# Mutating a minibinder against myomesin-3

The starting design is an 85-residue helical minibinder that lays its first and third helices against an Ig-like C2-type domain of human myomesin-3.

Target sequence: PSVEFTSVLKPVFAREKEPFSLSCLFSEDVLDAESIQWFRDGSLLRSSRRRKILYTDRQASLKVSCTYKEDEGLYMVRVPSPFGPREQSTYVL

Starting binder: SSLSEEERERRARLAQERHELQVPFLRVLVKRKYKEKGFSDEDAEKAAEELIKEYKEEFKKHPEKVDKQLQEFQKKLKEKLKEAQ

Co-folded model of the target and the binder:
């Protein structure tokens, strides 16, 4: 069976200097968790001290510990699949 | 290859759920961006209704393209703000 999303990536109203998170669930375990990518406004995001990209138990998460204005934008998670990547987007304000 | 009926139904349910969650959020997004540029509440509301109407129409035509529709919404919002000054 292929990897499919089983939950939606919800939009977020984030407050400056507070944390926010995005998460979604998959139908199957992703074999290579590092193949999961997160983008903001088309730019690939990487883990940093302030931003953690996590995967466990069929759940992909992006957690920001302290929000800045620059974190606003259109976020997309991408996971590889036999029939091309599966993608889901939402907005963080 | 072919999707099962269950997978097609799940994709449709998730697309509808995403659409329903996004619409009120996108309305707030437009109004906030217009307010930041100094436009009246009336102008902001008119712009939000126009953009939301288009977004809803595109969803009815192609509910499978929600992610592309969000990208286009963001692009159209930026364009309208530039034109309005």
């Amino acid at each position: 069976p292929s990897v499919e999303f089983t939950s939606v990536l919800k939009p977020v109203f984030a407050r400056e200097k507070e944390p926010f998170s995005l998460s979604c669930l998959f139908s199957e375990d992703v074999l290579d968790a590092e193949s999961i990518q997160w983008f903001r406004d088309g730019s690939l995001l990487r883990s940093s001290r302030r931003r953690k990209i996590l995967y466990t138990d069929r759940q992909a998460s992006l957690k920001v510990s302290c929000t800045y204005k620059e974190d606003e934008g259109l976020y997309m998670v991408r996971v590889p699949s036999p029939f091309g990547p599966r993608e889901q987007s939402t907005y963080v304000l | 290859s072919s999707l099962s009926e269950e997978e097609r139904e799940r994709r449709a349910r998730l697309a509808q759920e995403r659409h329903e969650l996004q619409v009120p959020f996108l309305r707030v997004l437009v109004k906030r961006k217009y307010k930041e540029k100094g436009f009246s509440d009336e102008d902001a509301e008119k712009a939000a209704e126009e953009l939301i109407k288009e977004y809803k129409e595109e969803f009815k035509k192609h509910p499978e393209k929600v992610d592309k529709q969000l990208q286009e919404f963001q692009k159209k919002l930026k364009e309208k703000l530039k034109e309005a000054q």

Helix 1 follows the target's Glu4 to Pro11 loop and continues over the strands carrying Phe13, Tyr91 and Leu93. Helix 3 sits alongside, on target Leu74 and Ser89. All structures and binding effects here are computed, not observed.

Every mutation is in the binder. Each mutant is built on and compared with the current lead, initially the starting design.

## p.Arg10Leu and p.Lys33Ala

In helix 1, Arg10 rests on target Thr6 and Lys33 forms a salt bridge with target Glu72. The mutant scores about level with the current lead and is not kept. Leu10 only grazes the loop and Ala33 has no lasting contact, but binder Arg32 takes over the bridge, which may compensate.

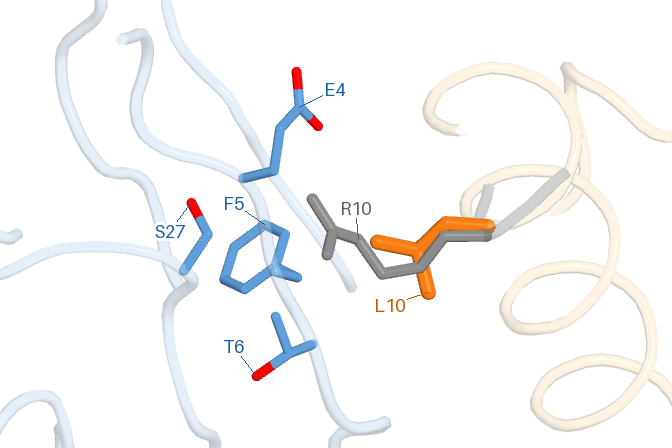
p.Arg10Leu near target Phe5 and Thr6, with the old side chain gray, the new one orange and target residues blue. Only one of the repeated predictions is pictured each time, with dashes for its possible hydrogen bonds; a bond that most other predictions lack is treated as absent in the text.

## p.Arg11Val

Arg11, in helix 1, pairs with target Glu4 while lying near the like-charged target Arg86. Valine is computed to be unfavorable. It makes no stable contact, and binder Leu14 loses target Phe5. The salt bridge probably outweighs any repulsion.

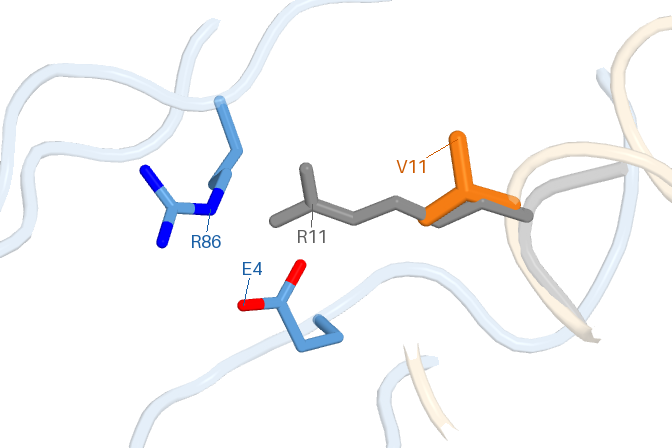
p.Arg11Val beside target Glu4 and Arg86.

## p.Leu29Pro and p.Arg32Lys

Late in helix 1, Leu29 covers target Tyr91 and Leu93, and Arg32 also touches that leucine. The modelled interface is essentially as good as before, so the current lead stays. Pro29 keeps the same partners and Lys32 bridges to target Glu72. Fresh packing nearby, including binder Phe73 on target Tyr91, may offset proline's usual cost in a helix.

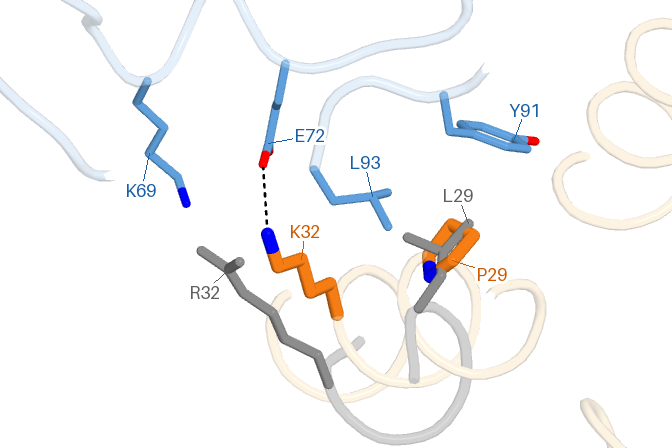
p.Leu29Pro and p.Arg32Lys with target Glu72, Tyr91 and Leu93.

## p.Leu3Phe and p.Arg10Trp

Leu3, in the binder's opening loop, skims target Glu4, while Arg10 lies against target Thr6. This pair scores below the current lead. Phe3 finds no steady partner and Trp10 retains the threonine contact. Binder Leu14 loses target Phe5, Ser7 and Val8, suggesting that added bulk unseats it.

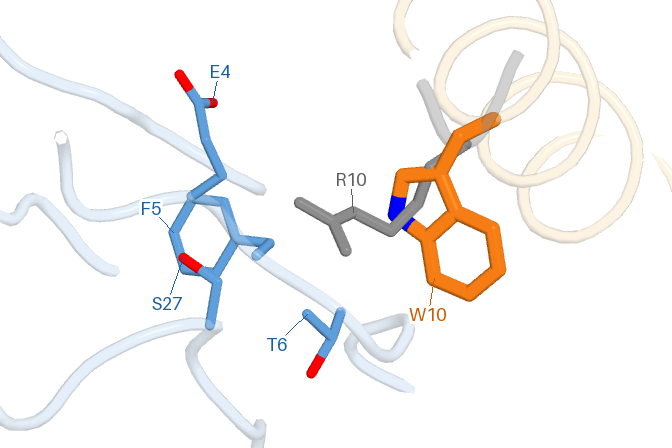
p.Arg10Trp near target Phe5 and Thr6.

## p.Arg11Met

Methionine puts a long, neutral side chain in place of the arginine paired with target Glu4. The modelled interface deteriorates. Met11 holds no contact and the others are unchanged, which points to charge mattering more than length alone.

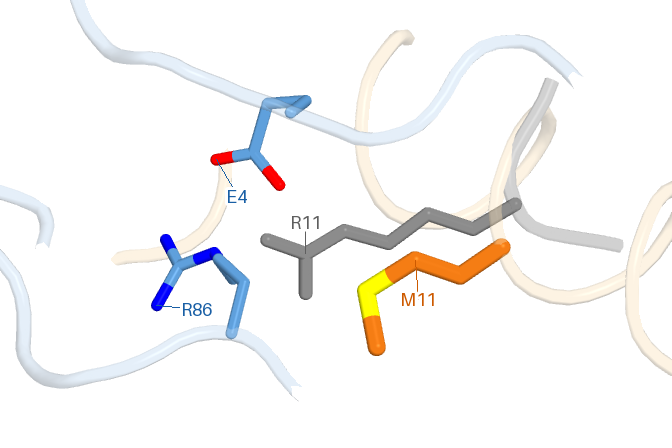
p.Arg11Met beside target Glu4 and Arg86.

## p.Ser1Asp and p.Arg10Glu

The binder's terminal Ser1 touches target Phe83, and Arg10 touches target Thr6. Making both acidic is computed to be unfavorable. Asp1 hardly reaches its partner and Glu10 disengages, so either loss could be responsible.

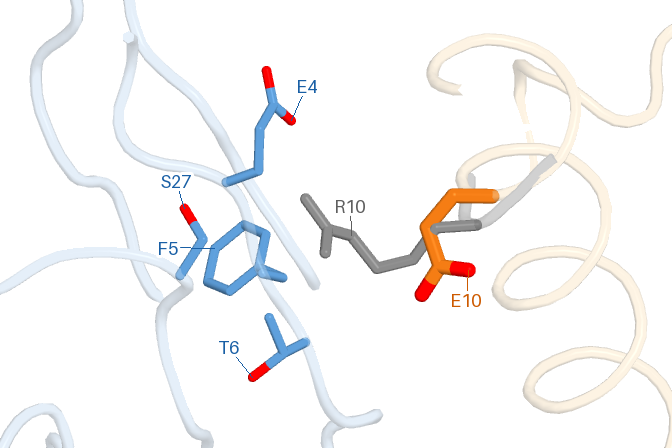
p.Arg10Glu near target Glu4 and Thr6.

## p.Arg18Lys and p.Leu21Ser

Midway along helix 1, Arg18 lies against target Val8 and Gln88, and Leu21 against target Pro11. The computed effect is neutral, and neither mutation is carried forward. Lys18 hydrogen-bonds to target Gln88 and the Ser89 backbone, while little Ser21 only brushes the loop. A polar gain may be cancelling a packing loss.

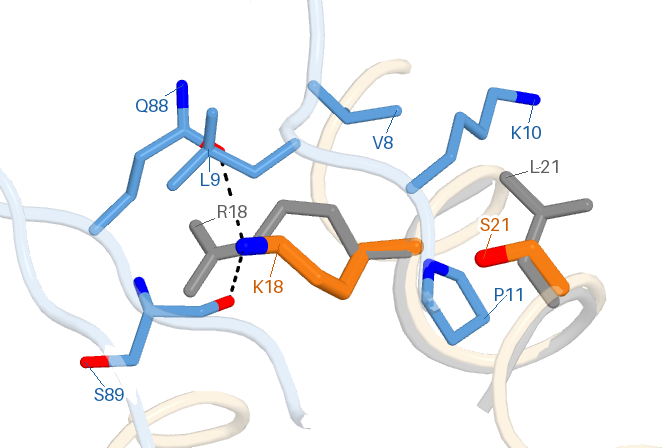
p.Arg18Lys and p.Leu21Ser with target Val8, Pro11, Gln88 and Ser89.

## p.Leu14Asn and p.Arg32Trp

Leu14, in helix 1, nestles along target Phe5 to Val8, and Arg32 leans on target Leu93. The mutant scores below the current lead. Asn14 bonds to the target Phe5 backbone but keeps only the Val8 packing, and Trp32 makes scant contact. Reduced burial at either site could explain it.

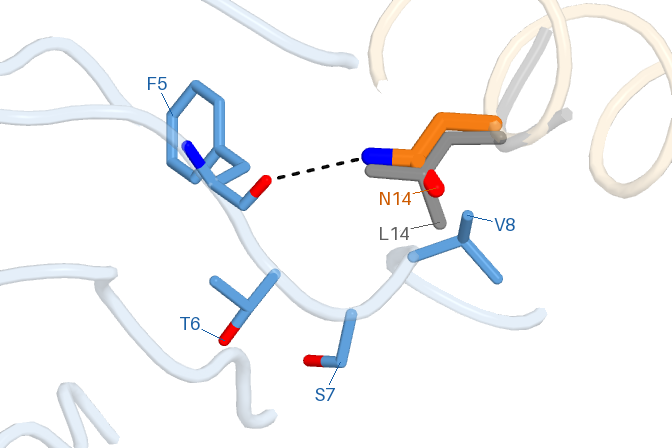
p.Leu14Asn against target Phe5 to Val8.

## p.Leu14Asn and p.Lys33Arg

The same replacement of the loop-packing leucine now accompanies a change to Lys33, the partner of target Glu72. The modelled interface deteriorates here too. Arg33 preserves the bridge, while Asn14 again trades packing for a backbone bond. The shared mutation is the likeliest cause, though binder Phe25 also loses target Tyr91 and Leu93.

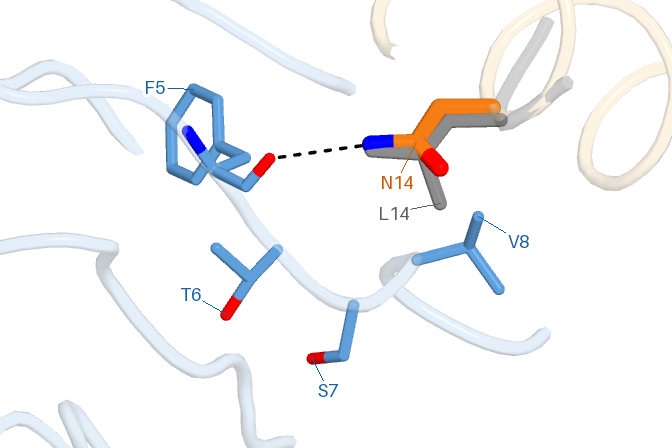
p.Leu14Asn with target Phe5, Thr6, Ser7 and Val8.

## p.Arg10Tyr and p.Asp67Leu

Arg10 contacts target Thr6, while Asp67, in helix 3, sits on target Gln88 and Ser89 and bonds to the latter's backbone. This mutant scores far below the current lead. Tyr10 keeps its packing and adds a backbone bond, whereas Leu67 merely touches the serine. Covering a polar strand backbone with a side chain that cannot hydrogen-bond is a plausible cost, but is not tested alone.

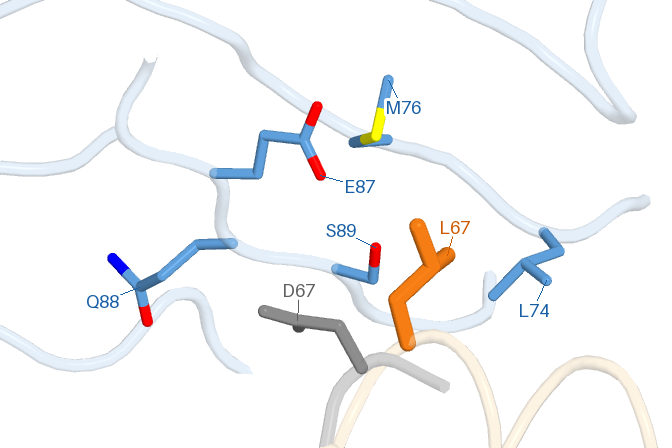
p.Asp67Leu near target Gln88 and Ser89.

## p.Arg10Leu and p.Arg11Glu

These neighboring arginines engage target Thr6 and Glu4, respectively. Replacing them is computed to be unfavorable. Leu10 scarcely meets target Phe5, and Glu11 puts a negative charge beside target Glu4, presumably turning attraction into repulsion.

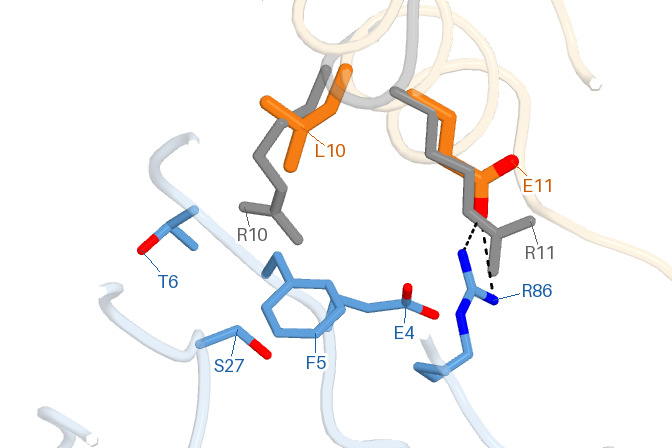
p.Arg10Leu and p.Arg11Glu with target Glu4, Thr6 and Arg86.

## p.Leu3Phe and p.Phe25Asp

Leu3 lightly touches target Glu4. Phe25, in helix 1, fills a patch formed by target Pro11 to Phe13 and Tyr91 to Leu93. The modelled interface deteriorates sharply. No reliable bound arrangement emerges, so new contacts cannot be read, but a charge in that hydrophobic patch is the likely problem.

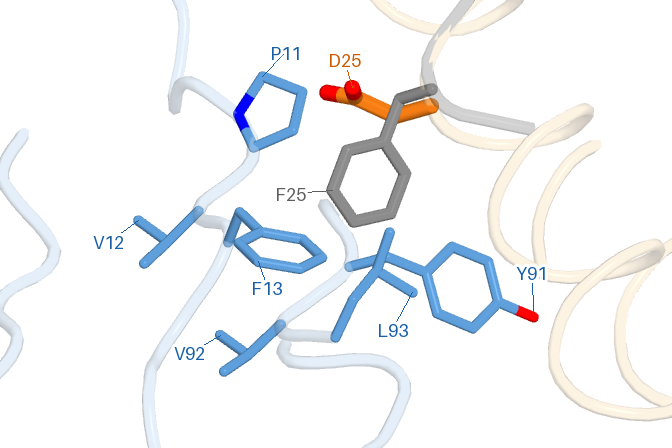
p.Phe25Asp with target Pro11, Phe13, Tyr91 and Leu93.

## p.Arg10Thr and p.Leu70Tyr

Arg10 rests on target Thr6, and Leu70, in helix 3, on target Leu74 and Ser89. The result scores below the current lead. Tyr70 extends its packing and bonds to the target Tyr91 backbone, but Thr10 nearly loses touch and binder Gln22 lets go of target Pro11 and Thr90. The larger ring may gain contacts at its neighbor's expense.

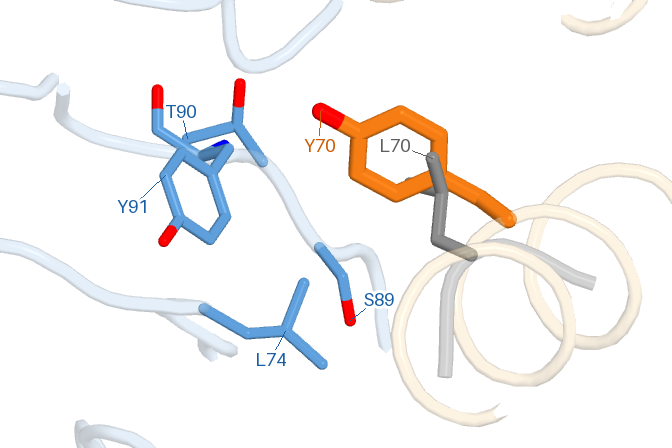
p.Leu70Tyr among target Leu74, Ser89, Thr90 and Tyr91.

## p.Glu7Gln and p.Asp67Asn

Glu7, early in helix 1, has no steady partner, while Asp67 meets target Gln88 and Ser89. The modelled interface improves, and this mutant becomes the current lead. Gln7 hydrogen-bonds to target Ser2, and Asn67 to both the backbone and side chain of target Ser89. Amides can donate as well as accept hydrogen bonds, which may help at either site.

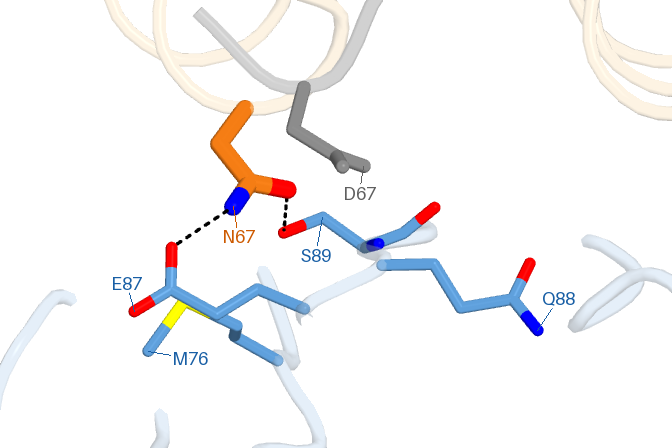
p.Asp67Asn near target Gln88 and Ser89.

## p.Arg18Lys

In the current lead, Arg18 touches target Val8 and hydrogen-bonds to target Gln88. Lysine alone is computed to be favorable and is kept. It retains those contacts and adds bonds to the target Leu9 and Ser89 backbones. Its compact charged tip seems to fit better between loop and strand. Binder Ser21 may have masked this earlier, although the background also differs.

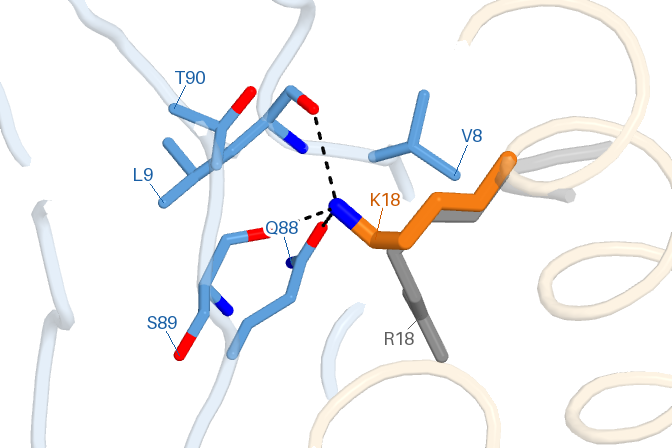
p.Arg18Lys among target Val8, Leu9, Gln88 and Ser89.

## p.Gln22Leu and p.Lys37Val

In helix 1, Gln22 touches target Pro11 and bonds to target Thr90, while Lys37 has no stable target contact. The mutant scores above the current lead and replaces it. Leu22 gives up the bond but stays on the proline, which binder Leu21 now also contacts. Val37 remains unengaged. Better hydrophobic cover is a reasonable explanation, though neither mutation is isolated.

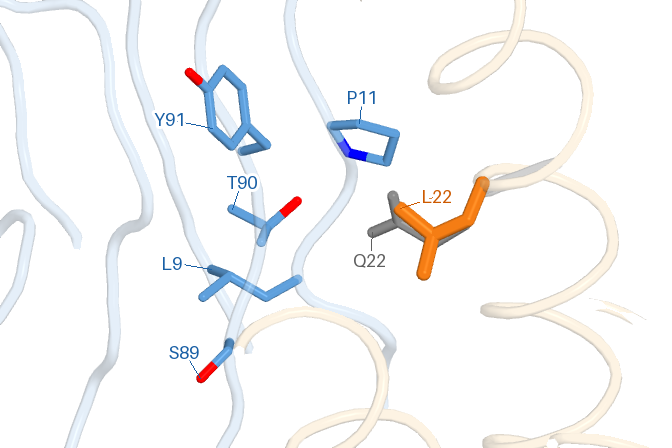
p.Gln22Leu near target Pro11 and Thr90.

## The resulting design

The last mutant is the best overall, carrying p.Glu7Gln, p.Arg18Lys, p.Gln22Leu, p.Lys37Val and p.Asp67Asn. It scores far above the start, with a confidently predicted interface. In the final model, Asn67 keeps its backbone bond to target Ser89, but the bond to that serine's side chain and the Gln7 contact do not persist.

Final binder: SSLSEEQRERRARLAQEKHELLVPFLRVLVKRKYKEVGFSDEDAEKAAEELIKEYKEEFKKHPEKVNKQLQEFQKKLKEKLKEAQ

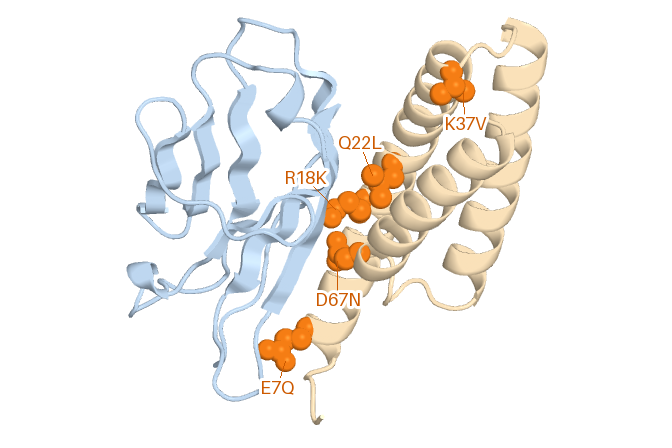
The final complex, with the target pale blue, the binder pale orange and mutated side chains as orange spheres.

## What this target wants

The predictions favor a hydrophobic stripe along helix 1: Leu14 on the target's Phe5 to Val8 loop, Leu21 and Leu22 on target Pro11, and aromatic Phe25 on the patch around target Phe13, Tyr91 and Leu93. Helix 3 supports it with Leu70 on target Leu74.

Around that stripe, they favor Arg11 opposite target Glu4, Lys18 reaching target Gln88 and Ser89, and a small hydrogen-bonding side chain such as asparagine at binder position 67. Single mutations support the choices at 11 and 18, while the rest depends on paired mutations and contacts.

The predictions argue against removing the binder's positive charge at 11, placing polar residues at 14 or 25, or making 67 hydrophobic. Extra bulk at 70 is doubtful, and no mutant involving Arg10 improves on the lead. Binder positions 29, 32 and 33 look more tolerant, at least in mutants that preserve a salt bridge to target Glu72.